# Side-chain choices in a minibinder for a DUF2237 domain-containing protein

Target, a DUF2237 domain-containing protein: MTTATIQRNVLGEPLEPCSESPLTGFTRSGSCETGPQDLGSHTVCARVTREFLEFSQRQGNDLITPQPAYGFPGLKPGDQWCLCAARWQEAFEAGVAPRVVMRATHARALDIVRLSDLKAHAADLS

Starting minibinder, 93 residues: LEEYLERVVELLVDEENEVSDEEFERFLEEFVERFRRVVDYLPERELEEFLRKLEQNLEQFQPQSPRQRRRWRAARRVEYILHRLLRARRRRQ

Computed backbone of the complex, before any changes:
């Protein structure tokens, strides 16, 4: 049974899409939607960089290598992806966190990351 | 446990397999029951590593068909259940 609810971003507004190409999101909706089953908290819409992708690969989160059998093309710098909040935090602590799209970053990201840290990396706040 | 993960991936990836969705669901039930039987006896680090591997495979999967989407969603539900079983073990110990 599916219940439709309005999910909100870290700014308190309706959650905006993160990316449909590549198709991202825990539910593969293109938005960083989350729920009780999303143990990884795929809530941070990040605009990935080469530095982040290489770091994340070293930490066991390989987003670079294409997986044709899975339909996964591998992310390129500039792509947007719904990252696990802890993976974003890990990169932040290492000095390589990618910029984030605040309007597409789910409010539940704040369970793990600080709003001030996200704002410092915002791609969509001028 | 590895053999169950390999079979899940195989049945997600191969669009031409003759396994029905009902058979796939029954296989997933067997997977959960196998994990339940070993969850108290295998080292916790081994179970954590297995669940990380399962998570990574499902994280990278991009469903391309309604069948793949249904099976992928079912596998995600199994992932959630297995994490709960491991969490329950931690509370008992």
């Amino acid at each position: 049974m599916t219940t439709a609810t309005i999910q909100r971003n870290v700014l308190g507004e309706p959650l905006e899409p993160c990316s449909e190409s590549p198709l991202t999101g825990f539910t593969r909706s293109g938005s960083c939607e989350t729920g009780p089953q999303d143990l990884g908290s795929h809530t941070v819409c990040a605009r990935v960089t080469r530095e982040f992708l290489e770091f994340s690969q070293r930490q066991g989160n390989d987003l670079i290598t294409p997986q044709p059998a899975y339909g996964f093309p591998g992310l390129k710098p500039g792509d947007q992806w719904c990252l696990c909040a802890a993976r974003w935090q890990e990169a932040f602590e290492a000095g390589v966190a990618p910029r984030v799209v605040m309007r597409a970053t789910h409010a539940r990201a704040l369970d793990i990351v600080r709003l001030s840290d996200l704002k410092a990396h915002a791609a969509d706040l001028s | 446990l590895e053999e169950y993960l390999e079979r899940v991936v195989e049945l997600l990836v191969d669009e031409e397999n003759e396994v029905s969705d009902e058979e796939f669901e029954r296989f997933l039930e067997e997977f959960v029951e196998r994990f339940r039987r070993v969850v108290d006896y295998l080292p916790e680090r081994e179970l954590e590593e297995f669940l990380r591997k399962l998570e990574q495979n499902l994280e990278q999967f991009q469903p391309q068909s309604p069948r793949q989407r249904r099976r992928w969603r079912a596998a995600r539900r199994v992932e959630y259940i297995l994490h709960r079983l491991l969490r329950a073990r931690r509370r008992r110990q």

The site is built mostly from target loops. Target Tyr70, on a helix, is surrounded by binder Val9 and Val13 from helix 1, Asn57 and Gln60 from helix 3, and Phe61 and Gln62 from the following loop. That loop also meets target Arg28, while binder helix 4 lies along target Phe26, Thr27, Arg28, Gln37 and Leu39.

All structures and binding effects here are predicted by computation, and none is measured in a laboratory. Each variant is made from, and compared with, the best design so far, called the parent sequence.

## F61Q

Binder Phe61, in the loop, rests against target Tyr70 and hydrogen-bonds through its backbone to target Arg28. What happens with glutamine here?

Result: The replacement is predicted to destabilize the complex, and no reliable binding pose emerges. Glutamine has the same backbone groups, so the likely cost is the lost ring against Tyr70.

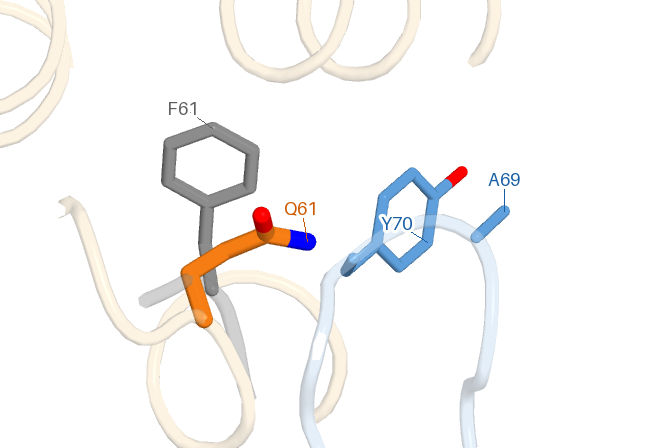
F61Q near target Ala69 and Tyr70, with the old side chain gray, the new one orange and target residues blue. Each close-up shows one of several predicted models, with close polar atoms joined by dashes; only those that persist from model to model count as bonds in the text.

## R76F

On binder helix 4, Arg76 touches target Phe26 and sits close to the like charge of target Arg28. How does an uncharged ring compare?

Result: Phenylalanine is predicted to be tolerated, without gain, so the parent sequence stays. It keeps the Phe26 contact, and binder Arg73 gains a hydrogen bond to that residue's backbone. Removing the charge is apparently not enough to help.

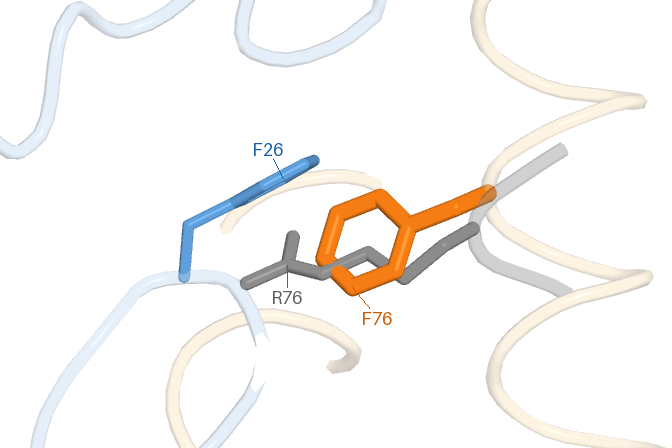
R76F beside target Phe26.

## E59I

Binder Glu59, on helix 3, hydrogen-bonds to target His42 and, through its backbone, to target Arg28. What does isoleucine do here?

Result: The variant comes out behind in the prediction and cannot be placed with confidence. A hydrocarbon side chain cannot hydrogen-bond to His42, which may explain the loss.

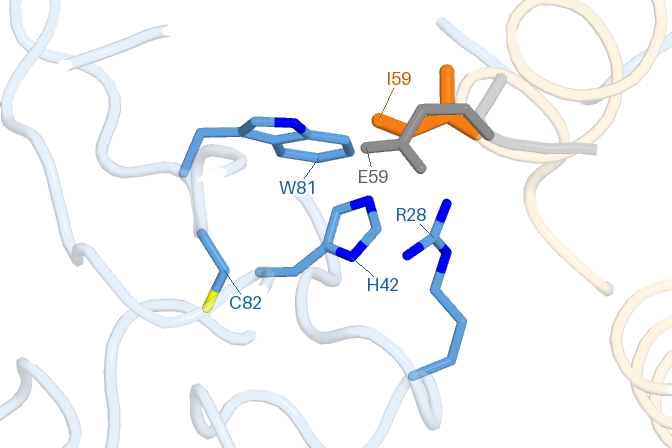
E59I among target Arg28, His42, Trp81 and Cys82.

## Y80E

Binder Tyr80, on helix 4, lies against target Gln37 and Leu39. How does an acidic side chain fare?

Result: Glutamate is predicted to impair binding, leaving the pose uncertain. A smaller, charged group probably covers the nonpolar Leu39 less well than a ring does.

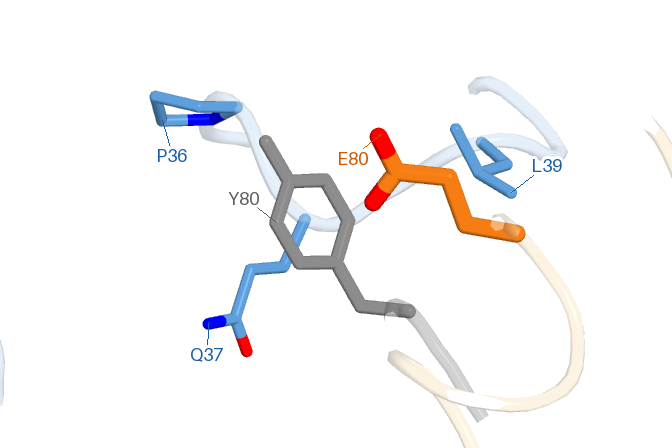
Y80E near target Pro36, Gln37 and Leu39.

## L58I/F61G

Binder Leu58, on helix 3, only grazes target Arg28, while binder Phe61 contacts both Arg28 and Tyr70. What follows from isoleucine at 58 and glycine at 61?

Result: The pair is predicted to be damaging, and there is no dependable pose to inspect. Glycine removes the ring and may loosen the loop, though the two effects cannot be separated.

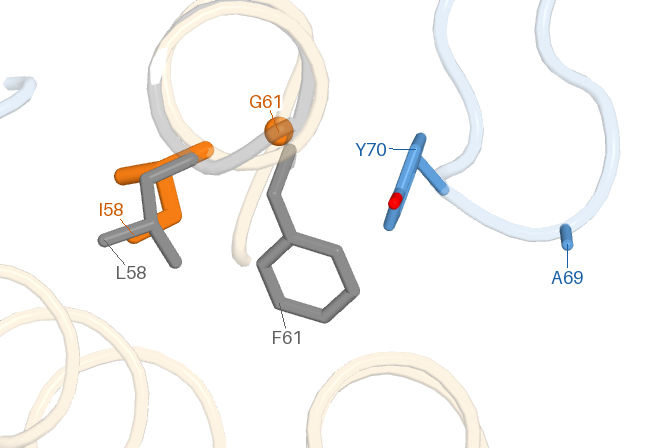
L58I/F61G with target Ala69 and Tyr70.

## E59H

Binder Glu59 offers target His42 a carboxylate as a hydrogen-bond partner. Can histidine, also polar, fill that role?

Result: Histidine is predicted to destabilize the complex, with no clear placement on the target. Taken with isoleucine, this suggests that glutamate's charge or shape matters beyond polarity alone.

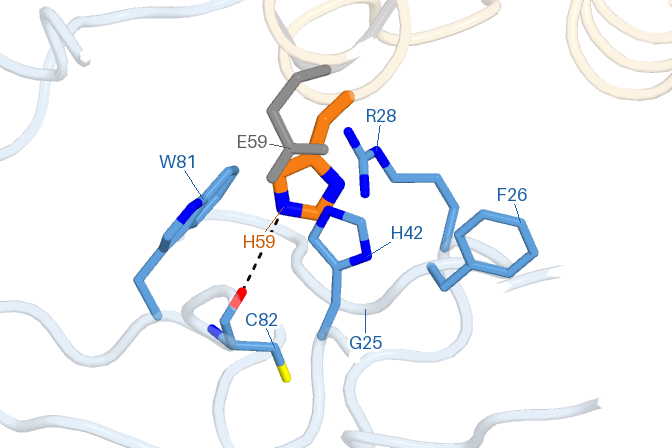
E59H among target Phe26, Arg28, His42 and Trp81.

## E79L/Y80R

On binder helix 4, Glu79 has no consistent target partner, and Tyr80 meets target Gln37 and Leu39. What if they become leucine and arginine?

Result: This variant comes out behind in the prediction, without a trustworthy pose. Another charge in place of the ring at 80 is a plausible cause, although E79L may contribute.

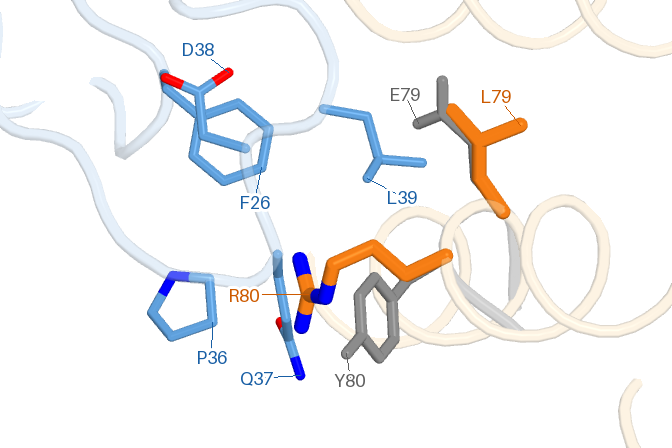
E79L/Y80R laid onto the parent's pose, near target Phe26, Gln37 and Leu39.

## F61Y

The ring of binder Phe61 leans on target Tyr70. What is the effect of adding a hydroxyl?

Result: Tyrosine is predicted to impair binding, and the pose becomes unreliable. An aromatic ring alone seems insufficient. The hydroxyl may lack room or a polar partner.

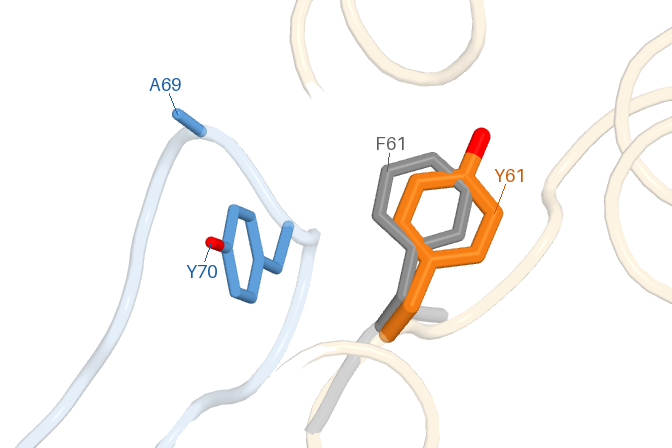
F61Y beside target Ala69 and Tyr70.

## W72L

Binder Trp72, on helix 4, covers target Thr27 and Arg28. How does leucine, smaller but also hydrophobic, compare?

Result: The replacement is predicted to be damaging, and no convincing complex forms in the model. Flat rings stack well against arginine, and leucine's lack of such a face may be the reason.

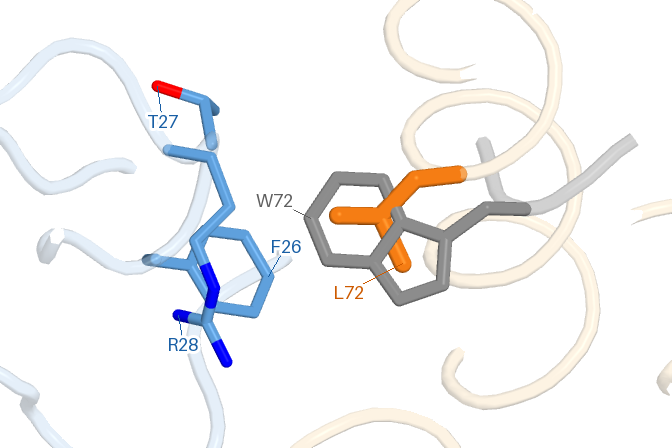
W72L near target Phe26, Thr27 and Arg28.

## Q64S

Gln64, in the binder loop, just brushes target Gly71. Does shortening it to serine matter?

Result: The prediction is essentially unchanged, and the starting design remains the parent sequence. Ser64 makes no lasting target contact, suggesting that the original touch contributes little.

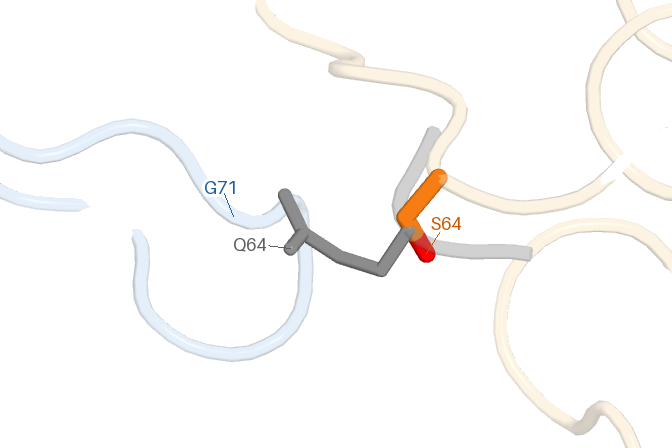
Q64S near target Gly71.

## Q60V

Binder Gln60, on helix 3, hydrogen-bonds to the backbone of target Asp62 and touches target Tyr70. What happens with a short, nonpolar valine?

Result: Valine is predicted to improve binding greatly, and this variant becomes the parent sequence. Val60 nestles against both target Tyr70 and Phe72, while binder Gln56 takes over the bond to Asp62. A compact hydrophobic group probably suits these rings better than an amide does.

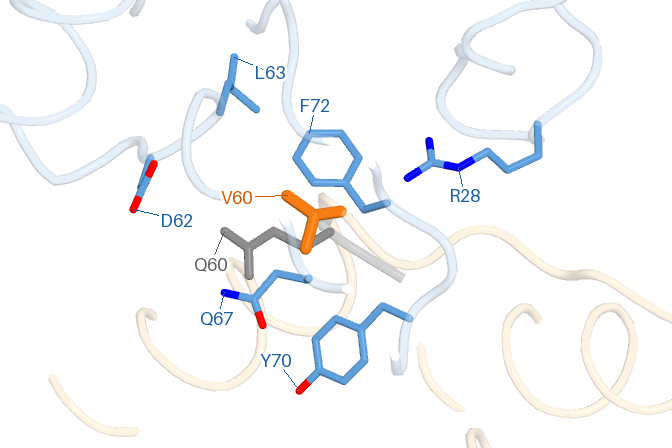
Q60V among target Asp62, Leu63, Tyr70 and Phe72.

## R73S

Binder Arg73, on helix 4, makes only glancing contact with target Thr27. What does serine change?

Result: The replacement is predicted to be tolerated, but brings no advantage and is not kept. Ser73 has no steady target partner, so the long side chain appears dispensable in this parent.

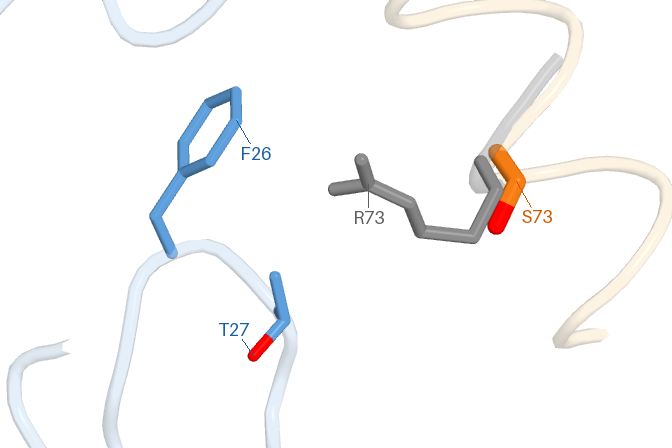
R73S near target Phe26 and Thr27.

## V60L/R76H

Binder Val60 sits against target Tyr70 and Phe72, and binder Arg76 against target Phe26. How do leucine at 60 and histidine at 76 fare together?

Result: They come out behind in the prediction. Both keep those partners, and binder Gln62 gains packing and a hydrogen bond with target Arg28, but binder Gln56 loses its bond to target Asp62. The larger leucine may shift helix 3, though histidine could share the blame.

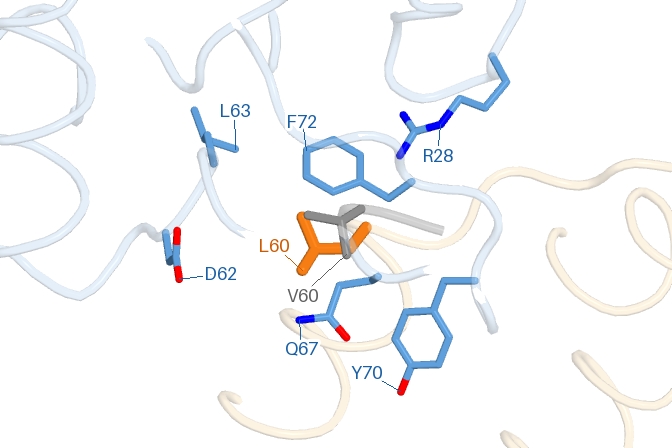
V60L among target Arg28, Asp62, Tyr70 and Phe72.

## V9M/E55D

Binder Val9, on helix 1, contacts target Tyr70, while binder Glu55, on helix 3, scarcely reaches target Cys84. What comes of a longer methionine at 9 and a shorter aspartate at 55?

Result: The pair is predicted to stabilize the complex, and both join Q60V in the parent sequence. Met9 stays against Tyr70, and Asp55 has no regular target contact. Binder Gln62 gains packing with target Leu23, and binder Arg73 bonds to the backbone of target Thr27. Flexible methionine may fit the tyrosine more closely, but neither replacement is tested alone.

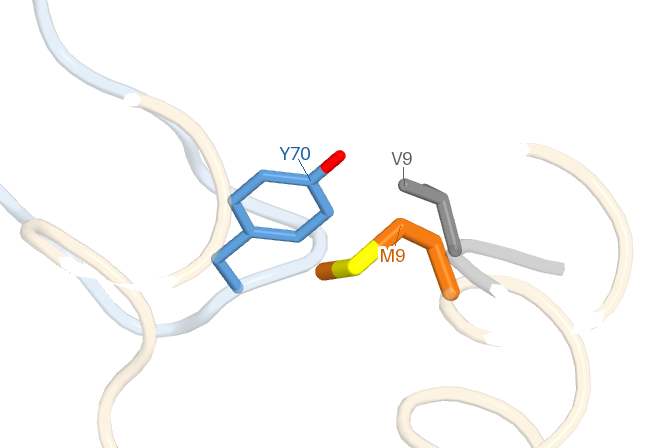
V9M beside target Tyr70.

## Q56I/W72F

In this parent, binder Gln56 on helix 3 only skims target Gly60 and Asp62, while binder Trp72 spans target Phe26, Thr27 and Arg28. What do isoleucine at 56 and phenylalanine at 72 do?

Result: The variant comes out about level in the prediction and is not carried forward. Ile56 meets target Asn61, and Phe72 retains only Arg28. The backbone of binder Leu58 gains a bond to Arg28, while binder Gln62, Arg69 and Arg73 lose contacts with target Leu23, Arg28 and Thr27, respectively. Gains may offset losses, and a ring at 72 may preserve what leucine cannot, though the parents differ.

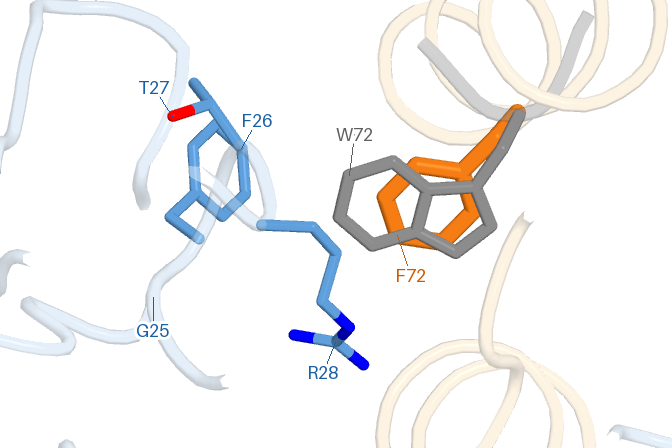
W72F near target Phe26, Thr27 and Arg28.

## Q62N/R69V

Binder Gln62, in the loop, touches target Leu23, Gly71 and Phe72 and hydrogen-bonds to the backbones of target Leu23 and Tyr70. Binder Arg69, on helix 4, bonds to the backbones of target Thr27 and Arg28 and lies against the latter. What if they become asparagine and valine?

Result: The combination is predicted to impair binding. Asn62 keeps the backbone bond to Tyr70, and both touches and bonds to Gly71, but loses Leu23 and Phe72. Val69 makes no stable target contact. Shorter reach at either position could account for the outcome.

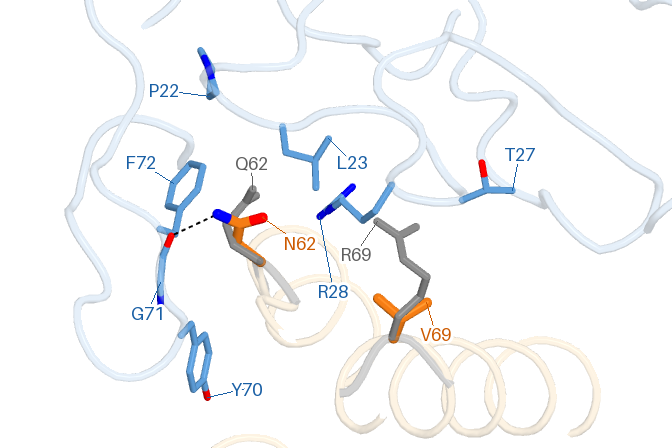
Q62N/R69V among target Leu23, Thr27, Arg28, Tyr70 and Gly71.

## V60L/R77V

Binder Val60 contacts target Tyr70 and Phe72, and binder Arg77, on helix 4, rests on target Gln37. How does leucine at 60 fare alongside valine at 77?

Result: This pair is predicted to destabilize the complex. Leu60 keeps only Phe72, and Val77 hardly reaches Gln37. Packing is also lost between binder Gln62 and target Leu23, and between binder Trp72 and target Phe26. Both Leu60 variants fall behind, hinting that valine fits better, although neither isolates it.

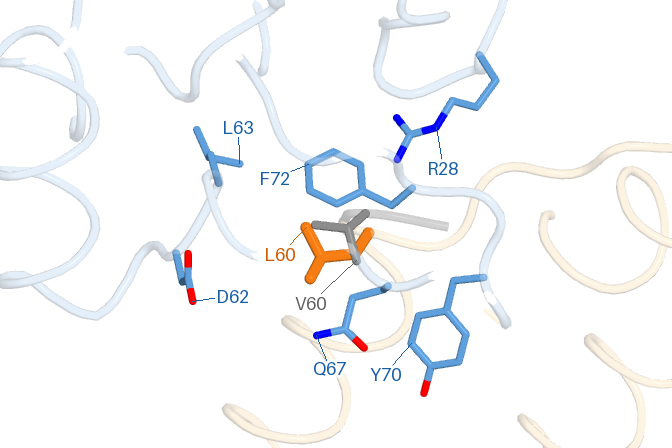
V60L among target Leu63, Gln67, Tyr70 and Phe72.

## R76Q

Binder Arg76 still lies against target Phe26, near the positive charge of target Arg28. What does a neutral amide do here?

Result: Glutamine is predicted to be advantageous and enters the parent sequence. Gln76 keeps the Phe26 contact and adds a hydrogen bond to its backbone. Binder Gln62 gains packing and a bond with Arg28, while binder Gln62, Arg69 and Trp72 lose packing against target Leu23, Arg28 and Phe26, respectively. Since phenylalanine removes the charge without benefit in an earlier parent, the new backbone bond probably matters beyond any relief of repulsion.

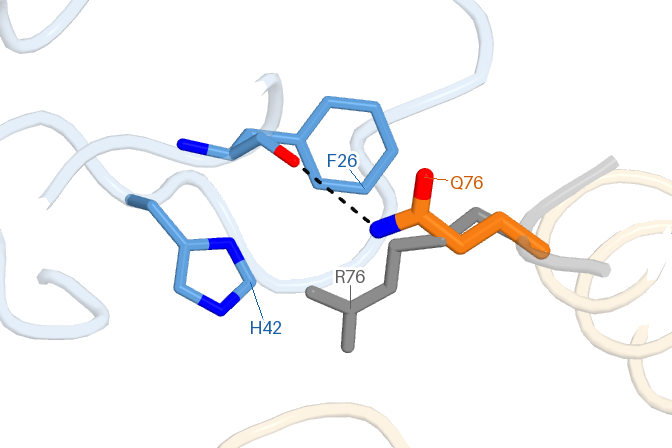
R76Q near target Phe26 and His42.

## M9E/Y80A

Binder Met9 adjoins target Tyr70, and binder Tyr80 covers target Gln37 and Leu39. What follows from glutamate at 9 and alanine at 80?

Result: The variant comes out behind in the prediction. Glu9 still touches Tyr70 and adds a hydrogen bond to it, while Ala80 keeps only Leu39. Binder Arg77 picks up Gln37, and binder Gln62 loses packing with target Arg28. The missing ring fits the earlier losses at 80, but partly burying a charge at 9 could also be costly.

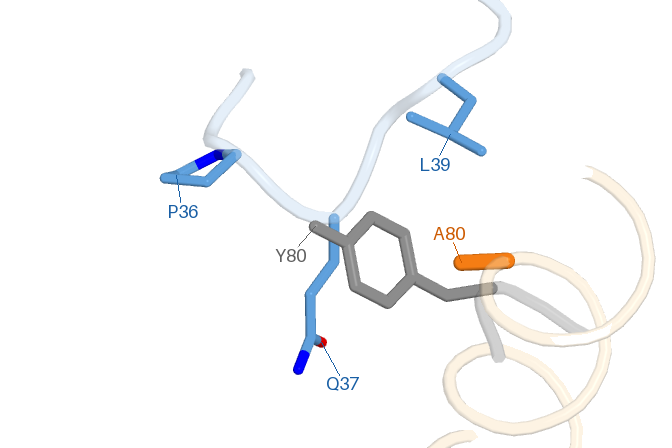
Y80A near target Pro36, Gln37 and Leu39.

## The resulting design

The best design overall carries V9M/E55D/Q60V/R76Q. It comes out far ahead of the start in the prediction, with a confidently modelled interface.

Final sequence: LEEYLERVMELLVDEENEVSDEEFERFLEEFVERFRRVVDYLPERELEEFLRKLDQNLEVFQPQSPRQRRRWRAAQRVEYILHRLLRARRRRQ

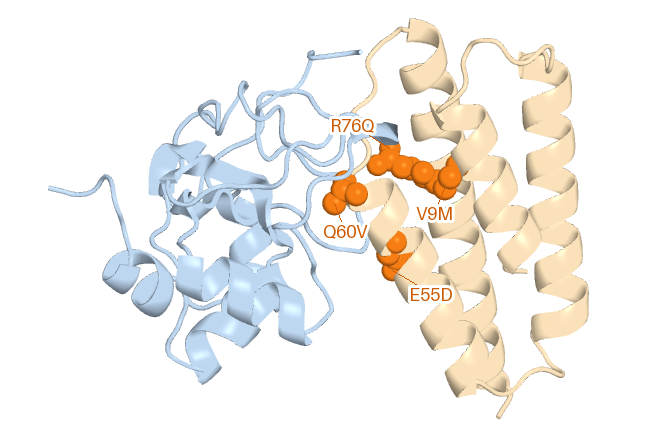
The whole final complex, with the target pale blue, the binder pale orange and the side chains of V9M/E55D/Q60V/R76Q as orange spheres.

## What this target wants from a binder

Around target Tyr70 and Phe72, the predictions favor closely fitted nonpolar side chains. Valine at binder position 60 gives the largest gain, and phenylalanine at 61 is preferred even to tyrosine. Binder Met9, supported only together with Asp55, joins Val13 and the hydrogen-bonding Asn57 around Tyr70.

Around target Leu23, Phe26, Thr27, Arg28 and His42, they favor polar groups long enough to make hydrogen bonds. Binder Glu59 bonds to target His42 and Trp81, and binder Gln62, Arg69 and Gln76 reach the target backbone. Aromatic rings are favored at binder position 72, against target Arg28, and at 80, against target Gln37 and Leu39.

The predictions argue against glutamine or tyrosine at binder position 61, isoleucine or histidine at 59, leucine at 72 and glutamate at 80. With less certainty, because the evidence comes from pairs, they also discourage leucine at 60, glycine at 61, arginine or alanine at 80, and shortening 62 and 69. Binder positions 64 and 73 each accept serine with little predicted effect.